The target is a nucleotidyltransferase domain-containing protein from Desulfovermiculus, possibly just one domain of it. The site is a helical surface where aromatic and aliphatic side chains lie among charged ones, and the binder is a 118-residue nanobody.

Target sequence: MPIPDQDMEKYRETARKRREAAEFQRLQRLDQAWKVARQAAQILCDEFQAREVAVFGSLVHPELFHLRSDIDLAVWGLEQGLYLQAVARVTSLDSDISVDLIAVEEASPSLREHIEDEAVHI

Starting nanobody: EVQLVESGGGLVQPGGSLRLSCAASDYISDSRIMGWYRQAPGKGREFVAAITFVGVAAYADSVKGRFTISRDNSKNTVYLQMNSLRAEDTAVYYCAAPRSLFDDDGYWGQGTQVTVSS

Predicted starting complex, target first:
């Protein structure tokens, strides 16, 4: 027995609403991630005397940002002895969104080049 | 405390254009997406478009390619440019900053009527 046209329309509407809800949640996470990134940058500069902070990775490529994406932060001028304290401080800012903090002076050459190519300074 | 006020609605012929505006009385923070919804008589509220603070937008399938959402953060204002309007676009259009796509929580405007009729 073929599925009645009315039932097929209901299935399509349900699928559409699910896609729309997922996209809305993704956008909410993207906005929250930017807010957390700006808060982290403020902390790194004010409390840890960092010279400069930038975002990179999926946060600057929003088409690749998804519901499990983390914040990739690059920091310059962070004193080496303060790194673990800085990580602890910024990763505690949000319970759902993790911060991956990269001290650029300690990064591999390939990671440093990647950051330089796409980072947005904040 | 935050009020959303829509403007720009009206009567337009099929194929025409309208630009809706939504002014917020204060900055809407805390990861609230701003967007547009619509409701035709006798129907449920329908998602139209949403935009993040940083300008990333999403659209309902029925309006993709015809509607463009944008925002001016310096004016706390969100816009909806509606092109190639069709009779089925007739509805009251609401500006909103809800906490989730289909929750009634959050800030909602009073609505502005858009009528597409020959």
């Amino acid at each position: 027995m073929p599925i009645p046209d009315q039932d097929m329309e209901k299935y399509r509407e349900t699928a559409r609403k699910r896609r729309e809800a997922a996209e809305f949640q993704r956008l909410q996470r993207l906005d929250q991630a930017w807010k957390v990134a700006r808060q982290a940058a403020q902390i790194l500069c004010d409390e840890f005397q960092a010279r400069e902070v930038a975002v990179f990775g999926s946060l600057v490529h929003p088409e690749l940002f998804h519901l499990r994406s983390d914040i990739d932060l690059a920091v310059w001028g962070l004193e080496q002895g303060l790194y673990l304290q800085a990580v602890a401080r910024v990763t505690s800012l949000d319970s759902d969104i993790s911060v991956d903090l990269i001290a650029v002076e300690e990064a591999s050459p390939s990671l440093r080049e990647h950051i330089e190519d796409e980072a947005v300074h904040i | 405390e935050v009020q959303l006020v829509e403007s720009g609605g009206g009567l337009v012929q099929p194929g025409g254009s309208l630009r809706l505006s939504c002014a917020a009385s204060d900055y809407i923070s805390d990861s609230r997406i701003m967007g547009w919804y619509r409701q035709a008589p006798g129907k449920g509220r329908e998602f139209v478009a949403a935009i993040t603070f940083v300008g990333v937008a999403a659209y309902a399938d029925s309006v993709k390619g015809r509607f463009t959402i944008s925002r001016d953060n310096s004016k706390n204002t969100v816009y909806l440019q509606m092109n190639s309007l069709r009779a089925e676009d007739t509805a009251v259009y609401y500006c909103a900053a809800p906490r989730s796509l289909f929750d009634d929580d959050g800030y909602w405007g009073q609505g502005t009527q858009v009528t597409v009729s020959s």

Numbering runs sequentially along each chain and follows no antibody scheme. All structures and binding changes here are computed, not measured. Each step makes replacements in the parent, the best design so far. Replaced residues are always the nanobody's, and the residues they touch are the target's.

## Step 1: positions 33 and 53

Arginine goes in place of Ile33 in CDR1, and isoleucine in place of Phe53 in CDR2. Ile33 lies against the target's Phe24, Leu27 and Gln28, while Phe53 has a backbone hydrogen bond to Asp31.

Predicted affinity stands far below the parent's, and no reliable binding arrangement emerges. I suspect the charge brought against Phe24 and Leu27, though either replacement could be responsible.

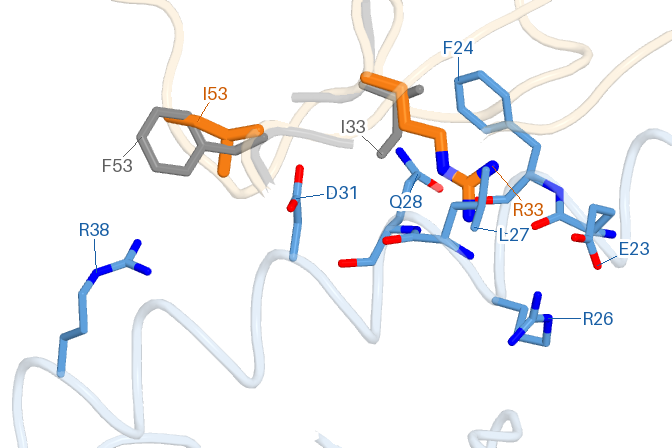
Arg33 and Ile53 overlaid on the parent's pose near Phe24, Leu27 and Asp31, with old side chains gray, new ones orange and target residues blue. The close-ups each come from a single predicted structure, whose polar contacts are dashed; some don't hold up in repeat predictions, and the text doesn't count them.

## Step 2: positions 33, 54, 99 and 100

Leucine goes in place of Ile33, alanine of Val54, glutamine of Arg99 and tyrosine of Ser100. Val54 rests on the target's Trp34. In CDR3, Arg99 has a backbone hydrogen bond to Gln28, and Ser100 grazes Phe24 and Gln28.

The way I see it, this is a predicted loss for binding. The placement becomes uncertain. Alanine may be too short to reach Trp34, but four changes leave the cause open.

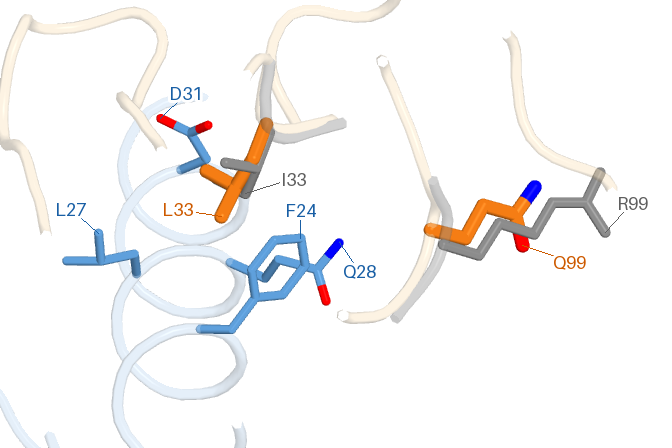
Leu33 and Gln99 with the target's Phe24, Leu27, Gln28 and Asp31.

## Step 3: positions 57 and 98

Glycine goes in place of both Ala57 in CDR2 and Pro98 in CDR3, which only brush the target's Leu27 and Phe24, respectively.

The binder is expected to gain affinity, and this becomes the parent. Gly57 has no consistent contact, and Gly98 still brushes Phe24. Nearby, the binder's Ala58 picks up Leu27 as Val56 lets it go, and its Phe102 leaves the target's Lys17. These contacts hardly explain the gain; perhaps a freer backbone lets the loops settle.

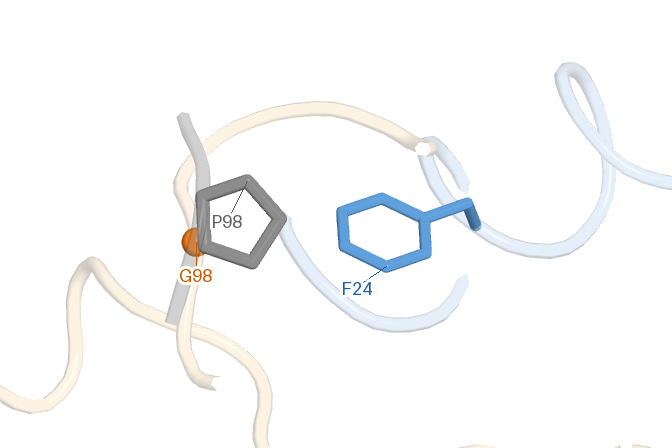
Glycine in place of Pro98, beside the target's Phe24.

## Step 4: positions 50 and 56

In CDR2, phenylalanine goes in place of Ala50, which touches the target's Phe24, and glutamate in place of Val56, which meets Leu30 and Pro62.

Computed affinity stands well below the parent's, with no trustworthy pose. A ring may not fit where a methyl group sat, and a carboxylate is a poor partner for leucine and proline.

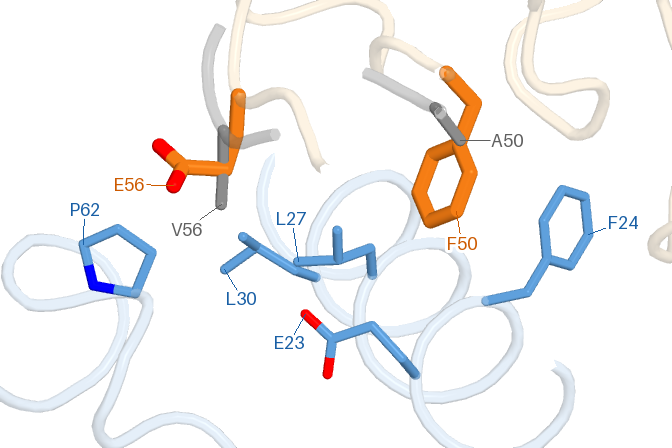
Phe50 and Glu56 with the target's Phe24, Leu27, Leu30 and Pro62.

## Step 5: positions 52 and 54

Leucine goes in place of Thr52, which contacts the target's Leu27 and Asp31, and isoleucine in place of Val54, the partner of Trp34.

I read this as a large predicted loss, and the complex is poorly defined. Both side chains grow, and leucine lacks threonine's branch at the beta carbon, so shape may be the trouble.

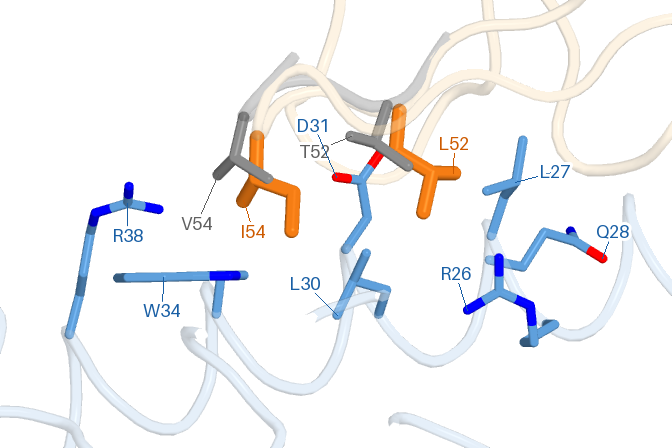
Leu52 and Ile54 overlaid on the parent's pose near Leu27, Asp31 and Trp34.

## Step 6: positions 33 and 50

Asparagine goes in place of Ile33, which in this parent reaches the target's Asp31 as well as Phe24, Leu27 and Gln28. Glutamate goes in place of Ala50, also on Phe24.

The binder is expected to lose much of its affinity, and it finds no convincing position. Covering Phe24 with polar groups probably costs them their water and offers little in return.

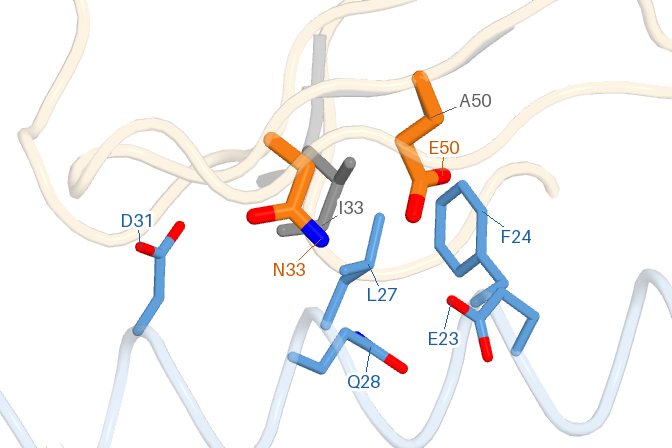
Asn33 and Glu50 overlaid on the parent's pose near Glu23, Phe24 and Leu27.

## Step 7: positions 54 and 101

Arginine goes in place of Val54, next to the target's Trp34. Glycine goes in place of Leu101, the CDR3 residue covering Glu20, Ala21 and Phe24.

Modelled affinity falls far below the parent's, leaving the pose in doubt. Glycine removes a whole packing side chain, and arginine may be unwelcome near the target's Lys35 and Arg38.

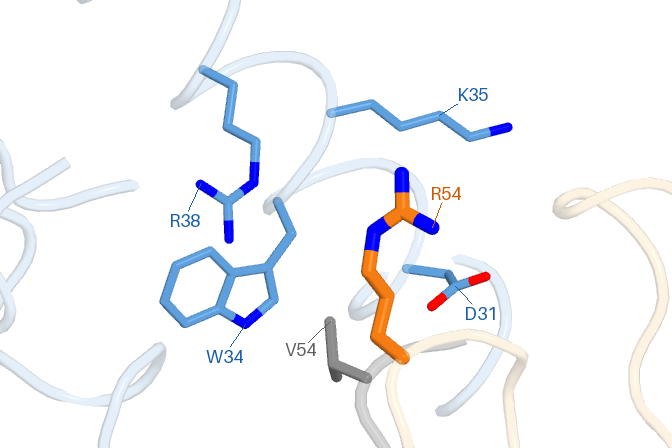
Arg54 with the target's Asp31, Trp34, Lys35 and Arg38.

## Step 8: positions 30, 33, 99 and 101

Glutamate goes in place of Asp30, arginine of Ile33, proline of Arg99 and valine of Leu101. Asp30, in CDR1, skims the target's Asp31 and Lys35. Ile33 and Leu101 share Phe24, and the backbone of Arg99 bonds to Gln28.

To my eye this is a heavy predicted loss, without a dependable pose. Arg33 is again a suspect, but proline also constrains the backbone and valine shortens the reach of CDR3.

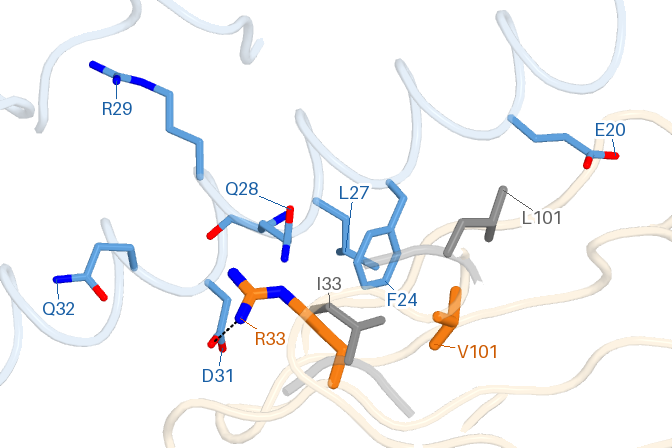
Arg33 and Val101 with the target's Glu20, Phe24, Leu27 and Gln28.

## Step 9: positions 33 and 53

Histidine goes in place of Ile33, on the target's Phe24 and Leu27, and tyrosine in place of Phe53, whose backbone bonds to Asp31.

The binder should show a steep loss in predicted affinity, and its placement is unresolved. Tyrosine adds only a hydroxyl, so I lean toward the polar histidine ring as the cause.

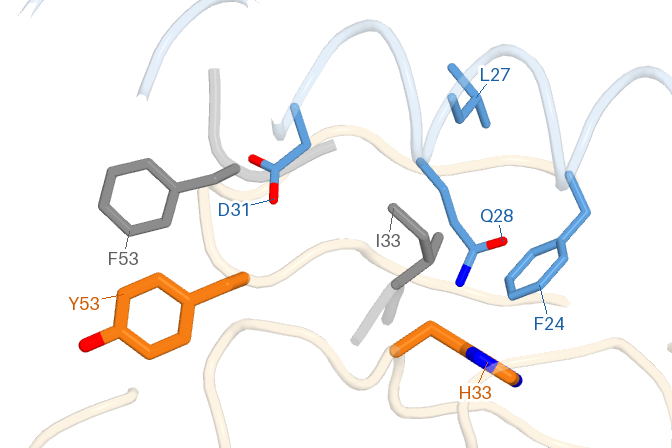
His33 and Tyr53 with the target's Phe24, Leu27, Gln28 and Asp31.

## Step 10: positions 33 and 58

Phenylalanine goes in place of Ile33, against the target's Phe24 and Leu27. Tyrosine goes in place of Ala58, which sits on Glu23 and Leu27.

Expected affinity stands far below the parent's, with no settled arrangement. Position 33 stays hydrophobic, so crowding by one or both rings seems the likelier problem.

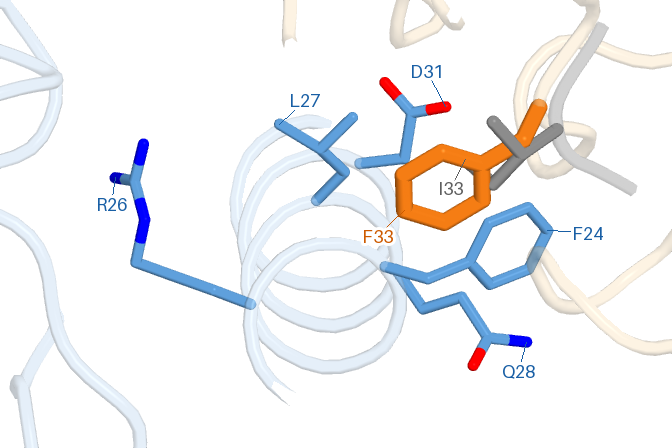
Phe33 overlaid on the parent's pose near Phe24, Leu27 and Gln28.

## Step 11: positions 53 and 101

Serine goes in place of Phe53, with its backbone bond to the target's Asp31, and methionine in place of Leu101, over Glu20, Ala21 and Phe24.

I take this as a major predicted loss, and there are no reliable contacts to inspect. Flexible methionine may pack less firmly than leucine, or serine may unsettle CDR2.

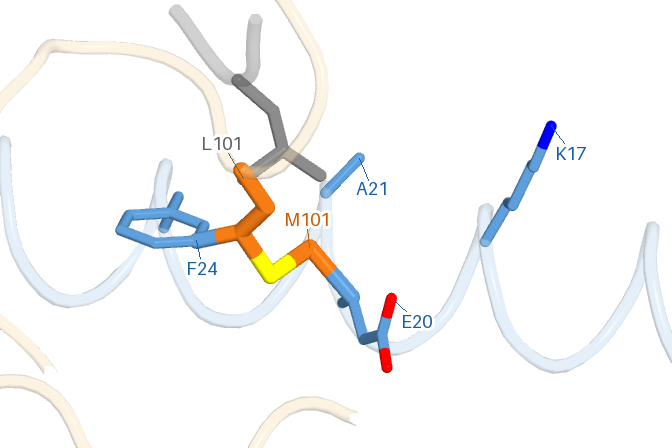
Met101 with the target's Lys17, Glu20, Ala21 and Phe24.

## Step 12: positions 53 and 56

Leucine goes in place of both Phe53, beside the target's Asp31, and Val56, against Leu30 and Pro62.

The binder is predicted to bind much more weakly than the parent, with no clear docking position. Both residues remain hydrophobic, which points to shape, perhaps a space at Leu30 and Pro62 that suits compact valine.

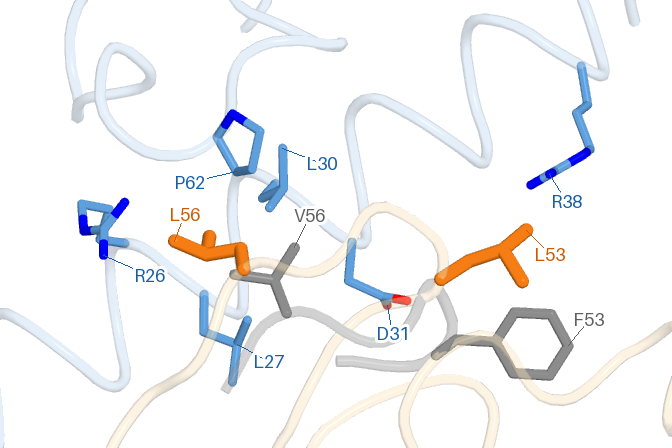
Leu53 and Leu56 with the target's Leu27, Leu30, Asp31 and Pro62.

## Step 13: positions 33 and 100

Tryptophan goes in place of Ile33, which covers the target's Phe24, Leu27, Gln28 and Asp31. Methionine goes in place of Ser100, at the edge of Phe24 and Gln28.

Computed affinity lies far below the parent's, and the pose is unreliable. Both replacements add bulk over the same stretch of helix and may hold the surfaces apart.

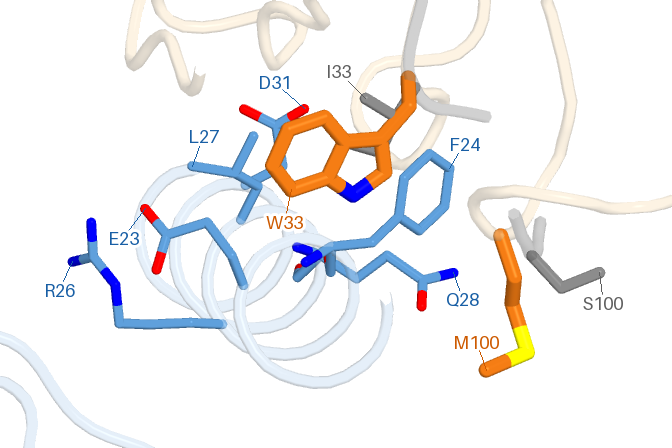
Trp33 and Met100 overlaid on the parent's pose near Phe24, Leu27 and Gln28.

## Step 14: positions 52 and 101

Valine goes in place of Thr52, on the target's Leu27 and Asp31, and tyrosine in place of Leu101, on Glu20, Ala21 and Phe24.

The way I see it, this is a predicted gain, and both replacements carry forward. Val52 keeps threonine's contacts, and Tyr101 keeps leucine's while adding a hydrogen bond to Glu20. The binder's Phe53 loses its backbone bond to Asp31. Valine has threonine's shape with a methyl for the hydroxyl, plausibly suiting Leu27, while tyrosine offers both a ring and a donor. Either could account for the gain.

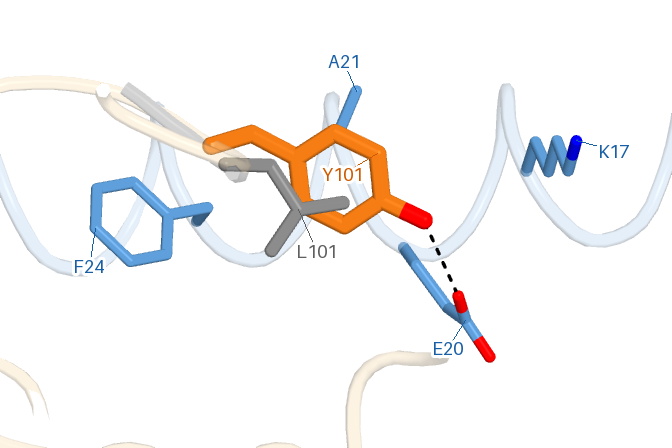
Tyr101 with the target's Lys17, Glu20, Ala21 and Phe24.

## Step 15: positions 32, 52, 53 and 57

Tyrosine goes in place of Arg32, isoleucine of Val52, arginine of Phe53 and alanine of Gly57. Arg32, in CDR1, has no lasting target contact. Val52 lies on Leu27 and Asp31, while Phe53 only grazes Asp31 and Gly57 grazes Leu27.

The binder is expected to gain affinity over the parent, and all four replacements are kept. Ile52 now reaches Leu30 too. Tyr32 stays clear of the target, and Arg53 and Ala57 keep the same faint contacts, so I cannot claim a salt bridge for arginine. Extra packing by isoleucine is my best guess. Since leucine here accompanied a loss, beta branching may matter.

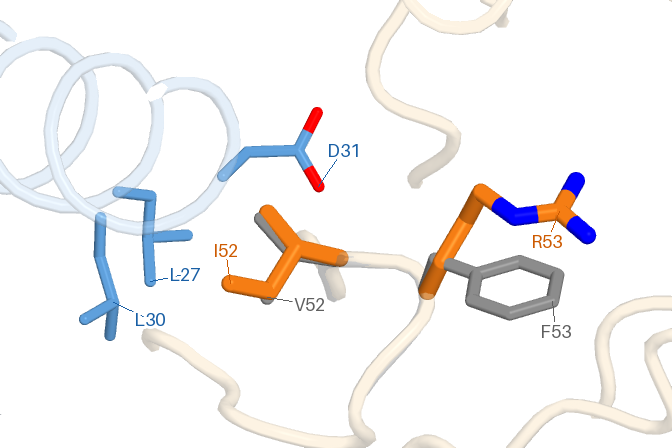
Ile52 and Arg53 with the target's Leu27, Leu30 and Asp31.

## Step 16: positions 54 and 101

Leucine goes in place of Val54, on the target's Trp34. Histidine goes in place of Tyr101, which hydrogen-bonds to Glu20 and covers Ala21 and Phe24.

Predicted affinity stands far below the parent's, with no credible pose, so the parent stays. Histidine may be too short to reach Glu20 in the same way, and leucine may fit poorly against Trp34.

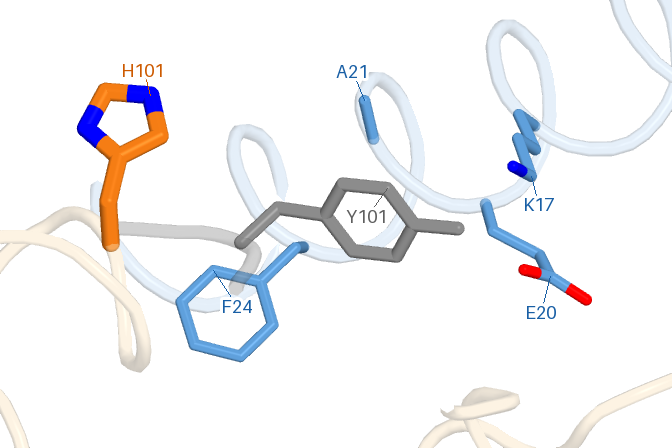
His101 overlaid on the parent's pose near Glu20, Ala21 and Phe24.

## What the target wants

The best design is the one from step 15: EVQLVESGGGLVQPGGSLRLSCAASDYISDSYIMGWYRQAPGKGREFVAAIIRVGVAAYADSVKGRFTISRDNSKNTVYLQMNSLRAEDTAVYYCAAGRSYFDDDGYWGQGTQVTVSS

It differs from the start by Tyr32, Ile52, Arg53, Gly98 and Tyr101, with position 57 back to alanine. Its predicted binding is far better than the start's, though the modelled interface is only moderately certain.

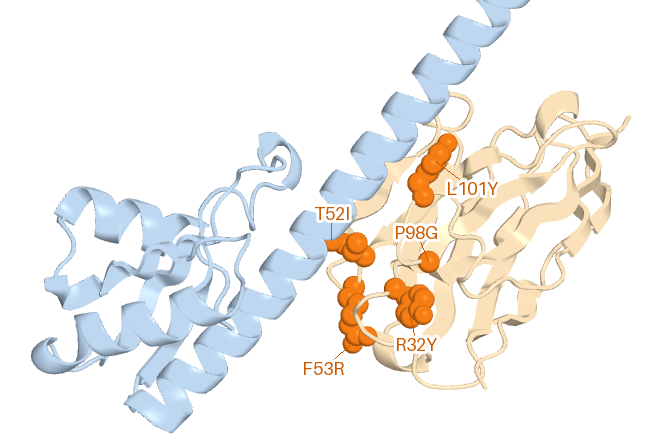
The final complex, with the target pale blue, the binder pale orange and side chains that differ from the start as orange spheres.

The predictions favor closely fitted nonpolar side chains along the target's Phe24, Leu27, Leu30 and Trp34. In the binder, that means isoleucine at 33, beta-branched isoleucine or valine at 52, valine at 54 and 56, and small alanines at 50 and 58. At 101 they favor tyrosine, which packs against Phe24 and hydrogen-bonds to Glu20. Around this core, the binder's framework Phe47 meets Glu20, its Asp61 forms a salt bridge with Arg19, its Asp30 touches Lys35, and the backbone of its Arg99 bonds to Gln28.

They disfavor charge or extra bulk at 33, 50, 54 and 56, a ring at 58, and a much smaller residue at 101. Every variant that replaces Ile33 or Val54 fares worse, even with a similar side chain. Because replacements always come in groups, these preferences are inferences, but they suggest that shape matters here as much as hydrophobicity.